# Substitutions in an antibody Fv against a Loktanella arginine transporter

Target, an arginine transporter from Loktanella (possibly a single domain): MRIIFLGLALVTLNSCGAGVRGEMGKACMASGRSAANSALCSCVQKTANGTLTNRDQKLASTFFEDPQKAQDIRQSDSSTHEAFWTRYRKFTGQAERSCR

Starting Fv: VH: QVQLVESGGGLIQPGGSLRLSCAASGFLIDFYWVSWVRQAPGKGLEWVSVIYLSGVTYYADSVKGRFTISRDNSKNTLYLQMNSLRAEDTAVYYCARQPLFNPTIAYWGQGTLVTVSS VL: QSALTQPPSASGSPGQSVTISCTGTSSKIGKKTPFSWYQQHPGKAPKLMIYEDSQRFSGVPDRFSGSKSGNTASLTVSGLQAEDEADYYCSSYINSYKQRVFGGGTKLTVL

This is the structural model for those sequences.
């Protein structure tokens, strides 16, 4: 699904659109209110691509609207959720270092 | 660079009201979870309140019903409205922001002192 | 209510290692609830050192390490330096992650 981005992103319209079309980038952009978010959300998507599976990204994308869901998954005894959380910690650590 | 600058502290009598402000720069206030944490003189840190992206708020039991956290996205500013102030509310009040995607508290302002004394 | 308990003080000599403990009451701190650690020099705001039990925050030297066993988190400072003299606070959550709590703090003295 292509995200139509309007406003102050004139300099980087194509890279904003391309960089934020993944599940994580789309959710990130939907939670923000400024064109300045496109650089951050593109970086988030790139980091997710290197640390999270596609299935992981679909799940993690829901955390932007519901941060409590991330905490519920952390507490889960499900082996699937525990494995996800290990990859998610790697993602969040790398995003903090790389995406400011 | 992420910066948080608190203001509005001062001396107030018990039962009074005061509004603290926290001006954010280097990030958008409505894109991160932002919090108030306080520290009474010579004492430890006490979490006060948080506002999430969605606008949902949570409070420490010690301030619930008296304090209200809010934000003005057009001014990129966080607020703490403090009513029915008590001597035990005397503290340096910090505003603070989480890291990206981690619910801990990473970026802190320098704090503003509130003294509640008769 | 003492959800998190820390020793009030700790000390070590330059070059040595010091470990600061933080114990949560099991009735208030969930079994998988993460711990974080903050350093605070006098007159300064706290600085995040460790989060998610063992992950160093950006810019924190690797001589700071964190671990957790059961309800007890530990911060270890190896190769102790004069600038490590500060107050150290652990932090975690109660009420299903809705409320953050801090320990009472540990004053670390470098001898």
């Amino acid at each position: 699904m292509r995200i139509i981005f309007l406003g102050l992103a004139l300099v980087t319209l194509n890279s904003c659109g391309a960089g934020v079309r993944g599940e994580m980038g789309k959710a990130c952009m939907a939670s923000g209110r400024s064109a300045a978010n496109s650089a951050l959300c593109s970086c988030v998507q790139k980091t997710a691509n290197g640390t999270l599976t596609n299935r992981d990204q679909k799940l993690a994308s829901t955390f932007f609207e519901d941060p409590q869901k991330a905490q519920d998954i952390r507490q889960s005894d499900s082996s699937t959720h525990e494995a996800f959380w290990t990859r998610y910690r790697k993602f969040t650590g790398q995003a903090e270092r790389s995406c400011r | 660079q992420v910066q948080l600058v608190e203001s509005g502290g001062g001396l107030i009598q018990p039962g009074g009201s005061l509004r603290l402000s926290c001006a954010a720069s280097g990030f958008l206030i409505d894109f991160y979870w932002v919090s108030w944490v306080r520290q009474a003189p010579g004492k430890g840190l006490e979490w006060v309140s948080v506002i999430y992206l969605s606008g949902v708020t949570y409070y420490a039991d010690s301030v619930k019903g008296r304090f209200t956290i809010s934000r003005d996205n057009s001014k990129n500013t966080l607020y703490l409205q403090m009513n029915s102030l008590r001597a035990e509310d005397t503290a340096v009040y910090y505003c603070a922001r989480q890291p990206l995607f981690n619910p801990t508290i990473a970026y802190w302002g320098q704090g503003t002192l509130v003294t509640v004394s008769s | 209510q003492s959800a998190l308990t820390q020793p009030p003080s700790a000390s070590g000599s330059p070059g040595q290692s010091v470990t600061i403990s933080c114990t949560g009451t099991s009735s208030k701190i969930g079994k998988k609830t993460p711990f974080s650690w903050y350093q605070q020099h006098p007159g300064k705001a706290p600085k995040l050192m460790i989060y998610e039990d063992s992950q160093r925050f950006s810019g924190v030297p690797d001589r700071f390490s964190g671990s957790k066993s059961g309800n007890t988190a530990s911060l270890t400072v190896s190769g102790l330096q004069a600038e490590d003299e500060a107050d150290y606070y652990c932090s975690s959550y109660i009420n299903s992650y809705k409320q953050r709590v801090f320990g009472g703090g540990t004053k670390l003295t470098v001898l």

The site was mostly helical. It combined hydrophobic side chains (L40, V44, F64, F91), a polar stretch (Q68, Q71, Q75) and charged residues (R33, R74, E82, R89, E96). Binder residues carry a VH or VL label here, and unlabelled residues belong to the target. Numbering is sequential along each chain and follows no antibody scheme.

Nothing was measured in a lab: every structure and every effect was a computational prediction. Each round started from the best design so far, called the parent sequence, and was compared with it.

## Round 1: VH R97T

VH R97, at the base of CDR-H3, had no stable contact with the target. The predicted effect of threonine was negative, and the variant could not be placed reliably. Contacts did not explain this, though the arginine may have supported the loop's shape.

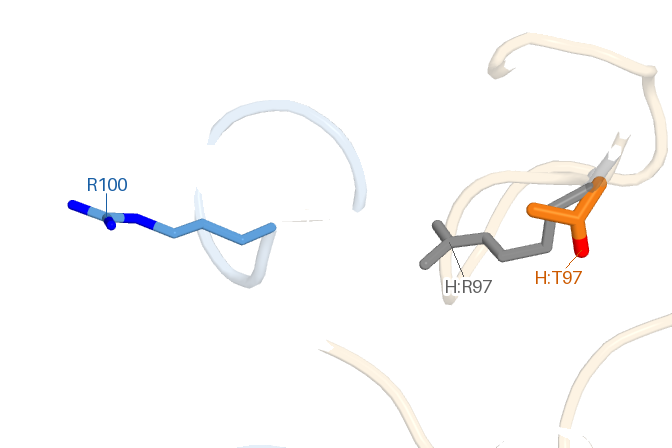
VH R97T overlaid on the parent pose near target R100, with the old side chain gray, the new one orange and target residues blue. Only one of the repeated predictions is pictured each time, with dashes for its possible hydrogen bonds; a bond that most other predictions lack is treated as absent in the text.

## Round 2: VL E52V

VL E52 in CDR-L2 formed a salt bridge with R74. Valine scored below the parent sequence, with an uncertain binding mode. Removing the carboxylate probably left R74 less well compensated.

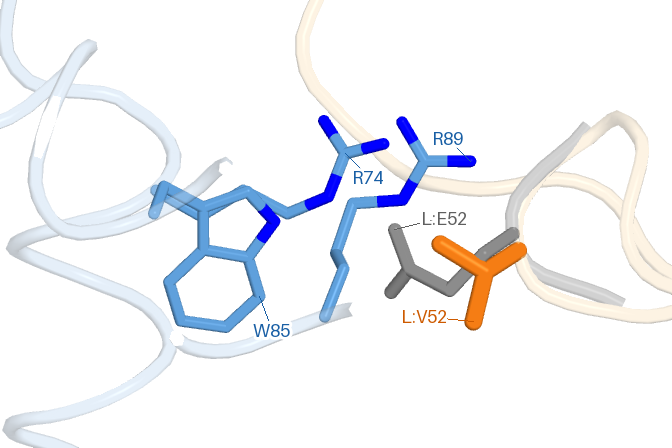
VL E52V overlaid on the parent pose, with R74, W85 and R89.

## Round 3: VH L100D + VL E52S

VH L100 in CDR-H3 rested against L40, while VL E52 paired with R74. Together the substitutions were expected to reduce affinity, and no dependable complex emerged. Either a charge at a hydrophobic contact or the missing salt bridge could have been responsible.

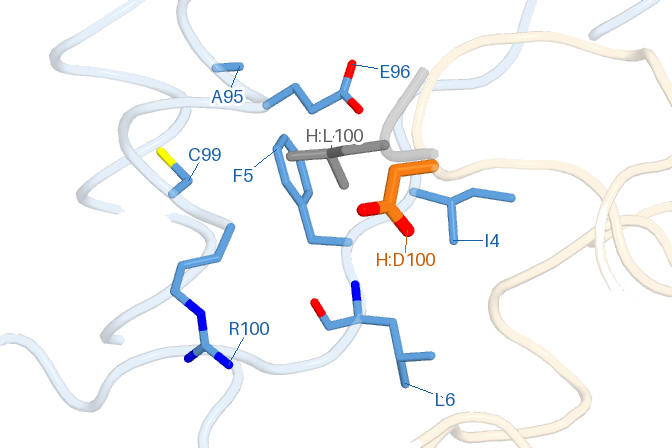
VH L100D with target residues including A95, E96 and C99.

## Round 4: VH W33T + VH L100I

VH W33 in CDR-H1 lay against P67, and VH L100 against L40. The pair was predicted to be harmless but no improvement, so it was not kept. Isoleucine retained the L40 contact, whereas threonine made no lasting contact. The tryptophan's packing seemed dispensable, at least in this combination.

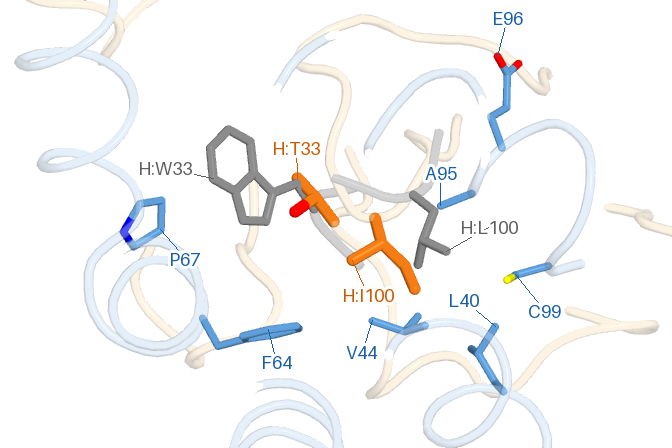
VH W33T + VH L100I with L40, V44, F64 and P67.

## Round 5: VH P103E + VL E52R

VH P103 in CDR-H3 only grazed Q71, and VL E52 bridged to R74. This variant came out behind in the prediction, without a well-defined pose. An arginine facing R74 plausibly turned attraction into repulsion, although the glutamate's share could not be separated.

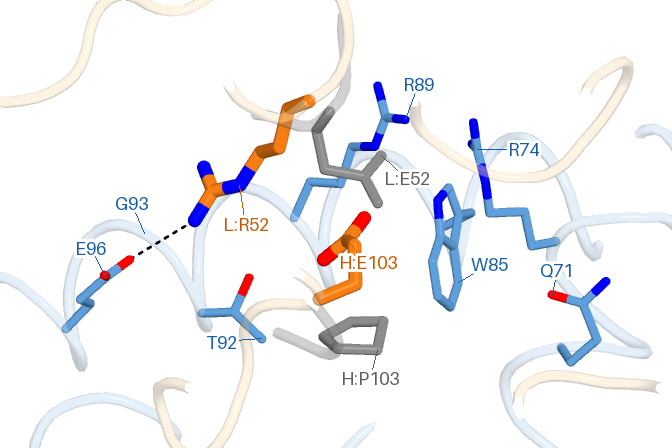
VH P103E + VL E52R with Q71, R74, W85 and R89.

## Round 6: VH P103Q

VH P103, with its marginal Q71 contact, was now changed alone. Glutamine scored above the parent sequence and was carried forward.

It packed against Q71, and VH F101 gained a backbone hydrogen bond to Y88. Some light-chain contacts were lost, including the salt bridge from VL K32 to D77. A longer, neutral polar side chain probably suited this glutamine-rich surface, and removing proline may have let the loop adjust.

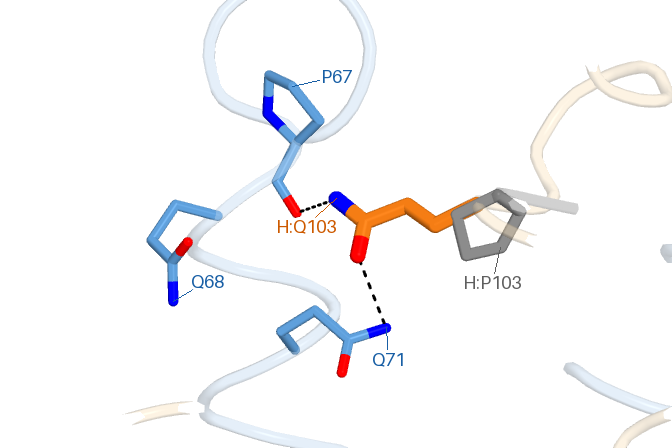
VH P103Q with P67, Q68 and Q71.

## Round 7: VL T33R

VL T33 in CDR-L1 lightly brushed Q75. Arginine was predicted to be very harmful, and the Fv's placement became unreliable. A long, positive side chain may have crowded the loop or been repelled by nearby R74.

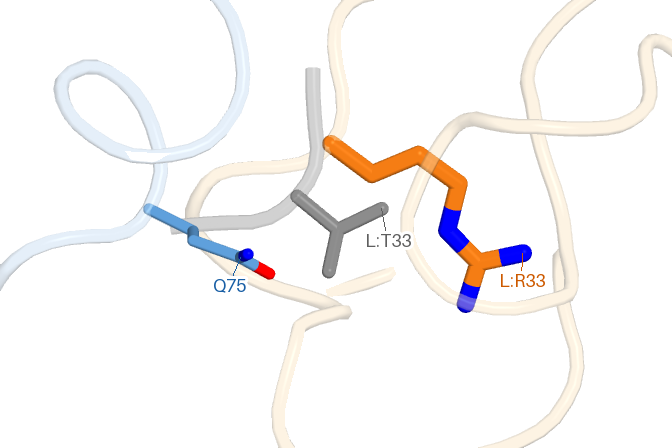
VL T33R with Q75.

## Round 8: VL Q55D

VL Q55 in CDR-L2 leaned on R89. Aspartate was expected to enhance affinity and entered the parent sequence. It formed a salt bridge with R89, and this charge pairing was the likely source of the gain. Elsewhere, VH L100 reached A95 and VL T33 hydrogen-bonded to Q75, while VH F31 lost touch with G32.

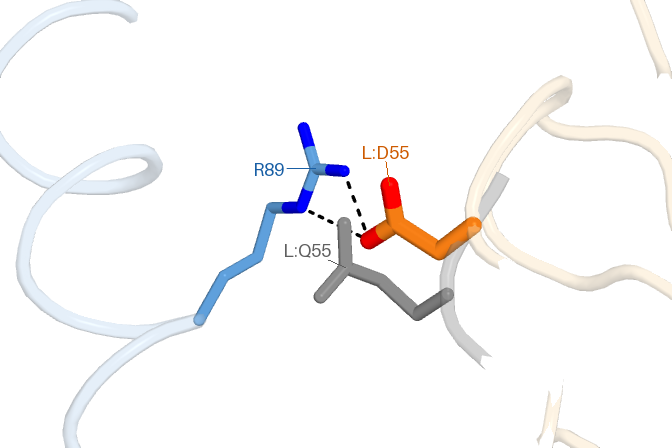
VL Q55D with R89.

## Round 9: VH P99I + VH F101L

In CDR-H3, VH P99 contacted E96. VH F101 sat against V44, F64 and F91 and made a backbone hydrogen bond to Y88. The predicted effect was positive, and both substitutions were kept.

Isoleucine still met E96, and leucine retained F64, F91 and the Y88 bond but not V44. VH F31 regained G32, while the hydrogen bond from VH Y107 to E96 was among several losses. These contacts did not readily explain the improvement, and neither substitution could be credited alone.

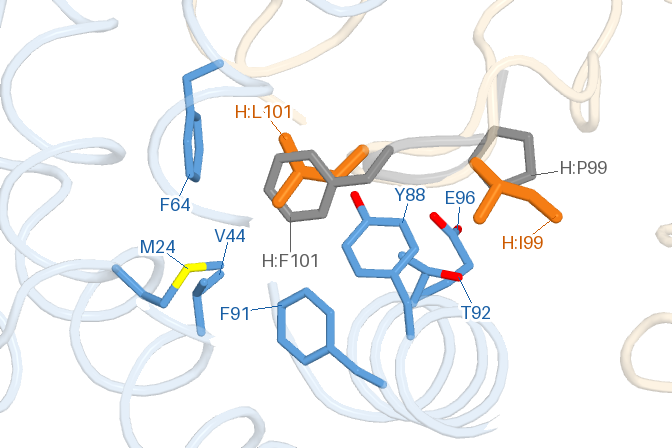
VH P99I + VH F101L with V44, F64, Y88, F91 and E96.

## Round 10: VL N95L

VL N95 in CDR-L3 touched Q71 and hydrogen-bonded to D72. Leucine scored about level with the parent sequence and was set aside. It lay against Q71, D72 and Q75, so broader packing may have offset the lost bond.

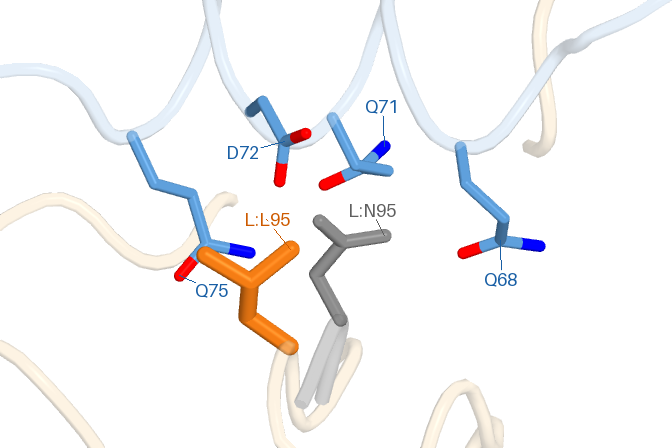
VL N95L with Q68, Q71, D72 and Q75.

## Round 11: VH D30S

VH D30 in CDR-H1 hydrogen-bonded to the backbone of R33. The predicted effect was neutral, and aspartate stayed. Serine only skimmed S31 and G32, while VH Q103 gained a hydrogen bond to the P67 backbone. The R33 bond was apparently either minor or compensated.

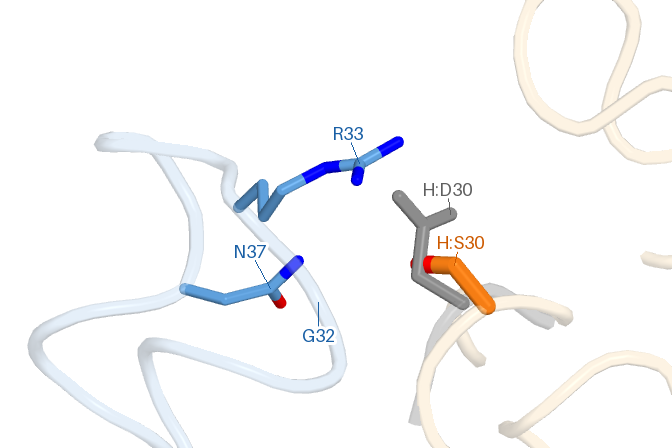
VH D30S with G32, R33 and N37.

## Round 12: VH L101K

VH L101 nestled against F64 and F91, with a backbone hydrogen bond to Y88. Lysine came out far behind in the prediction and gave no trustworthy pose. The cost of burying a charge among aromatic rings was the likely cause.

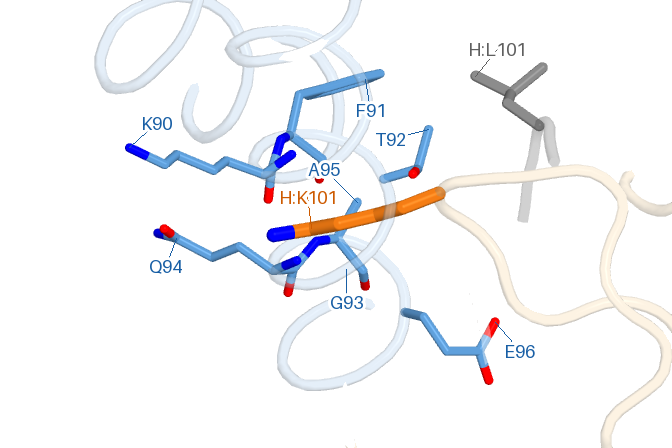
VH L101K overlaid on the parent pose, with F91, T92, A95 and E96.

## Round 13: VL Y93V

VL Y93 in CDR-L3 contacted Q68 and Q71, with a hydrogen bond to Q68 and a backbone one to Q75. Valine was expected to reduce affinity. It held no consistent contact, and VH Q103 also came away from Q71. The short apolar side chain probably lacked the reach and the hydroxyl this surface favored, and a restored salt bridge from VL K32 to D77 did not make up the difference.

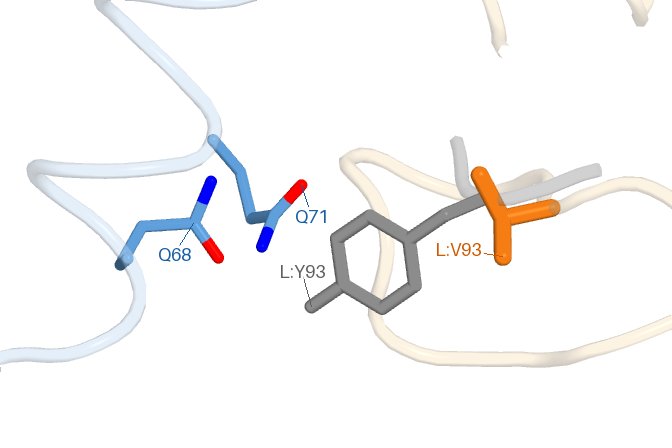
VL Y93V with Q68 and Q71.

## Round 14: VH L101G + VL Y51I

VH L101 engaged F64 and F91, while framework residue VL Y51 just reached R89 and G93. The pair was predicted to be harmful. Glycine kept only the backbone bond to Y88, and isoleucine found no steady partner. Lost hydrophobic packing was a plausible cause, but the VL substitution may have contributed, since neighboring VL E52 lost a backbone hydrogen bond to R89.

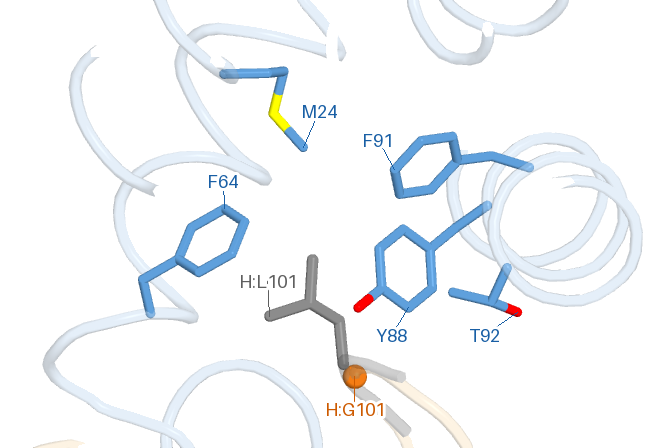
VH L101G with F64, Y88 and F91.

## Round 15: VH L100F + VL T33A

VH L100 now touched A95 and made a backbone hydrogen bond to E96, and VL T33 had only a glancing contact with Q75. The variant came out ahead in the prediction and became the parent sequence.

Phenylalanine kept both contacts and added V44, F64 and F91, taking over the last from VH L101. Alanine remained marginal at Q75. Fuller coverage of the hydrophobic patch was the likelier explanation, though neither substitution was tested alone.

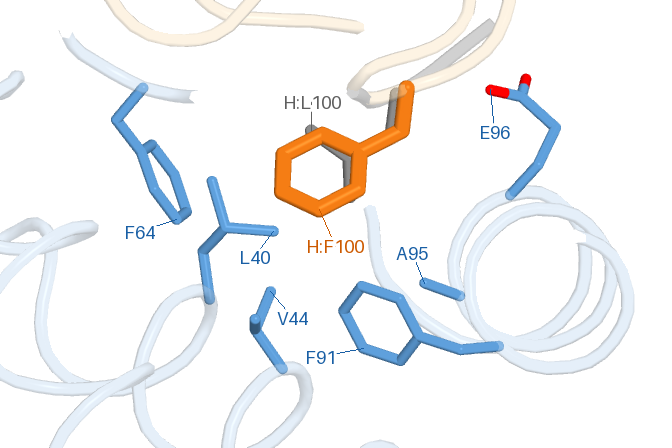
VH L100F with V44, F64, F91, A95 and E96.

## Round 16: VL K32R

VL K32 in CDR-L1 had a salt bridge with E82, a backbone hydrogen bond to R74 and a contact with Q75. Arginine left predicted affinity about unchanged and was not adopted. It preserved those interactions, reached D77 and bonded to the S76 backbone. Its charge also came close to R74, which may have cancelled the gains.

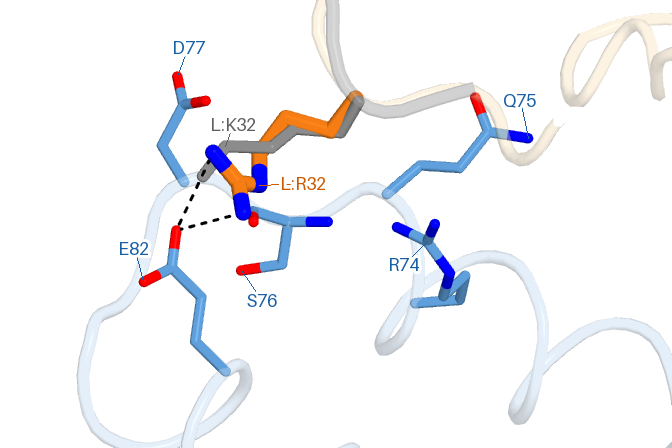
VL K32R with R74, Q75, S76, D77 and E82.

## Round 17: VH F31G + VL P34A

VH F31 in CDR-H1 was surrounded by C28, S31, G32, N37, L40 and C41, and VL P34 in CDR-L1 rested on R74 and Q75. The pair scored below the parent sequence. Both smaller residues made only faint contacts, although VH L28 and VH D30 picked up N37. Lost packing at either position, or both, probably accounted for the decline.

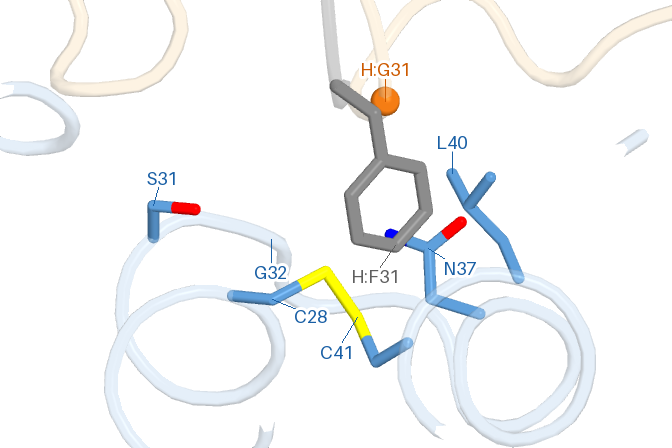
VH F31G with C28, S31, G32, N37, L40 and C41.

## The final design

The best design came from round 15 and scored far above the start in the prediction. It carried VH P99I + VH L100F + VH F101L + VH P103Q + VL T33A + VL Q55D.

Final Fv: VH: QVQLVESGGGLIQPGGSLRLSCAASGFLIDFYWVSWVRQAPGKGLEWVSVIYLSGVTYYADSVKGRFTISRDNSKNTLYLQMNSLRAEDTAVYYCARQIFLNQTIAYWGQGTLVTVSS VL: QSALTQPPSASGSPGQSVTISCTGTSSKIGKKAPFSWYQQHPGKAPKLMIYEDSDRFSGVPDRFSGSKSGNTASLTVSGLQAEDEADYYCSSYINSYKQRVFGGGTKLTVL

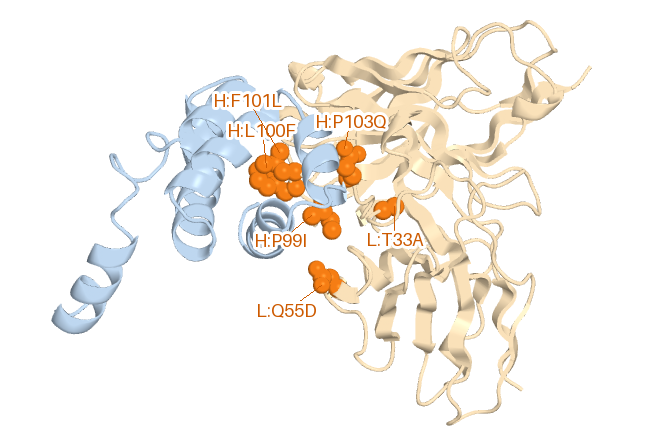
The final complex, with the target pale blue, the binder pale orange and side chains that differ from the start as orange spheres.

## What the predictions favored

The predictions favored hydrophobic CDR-H3 side chains against V44, F64 and F91, with phenylalanine at VH 100 and leucine at VH 101 in the best combination. Another aromatic residue, VH F31, covered the surface around L40 and C41.

Acidic CDR-L2 residues suited the target's arginines, with VL E52 and VL D53 facing R74 and VL D55 facing R89. In the final model, basic VL K32 paired with E82 and VH R97 with E96. The stretch from Q68 to Q75 favored neutral side chains with reach and polar ends, namely VH Q103 and VL Y93. VH 30 and VL 95 each tolerated a different kind of side chain.

The changes most strongly disfavored were lysine at VH 101 and arginine at VL 33. The predictions also argued against giving up VL E52, VH R97 or VL Y93 and, from paired substitutions only, against stripping the side chains from VH 31 or VH 101.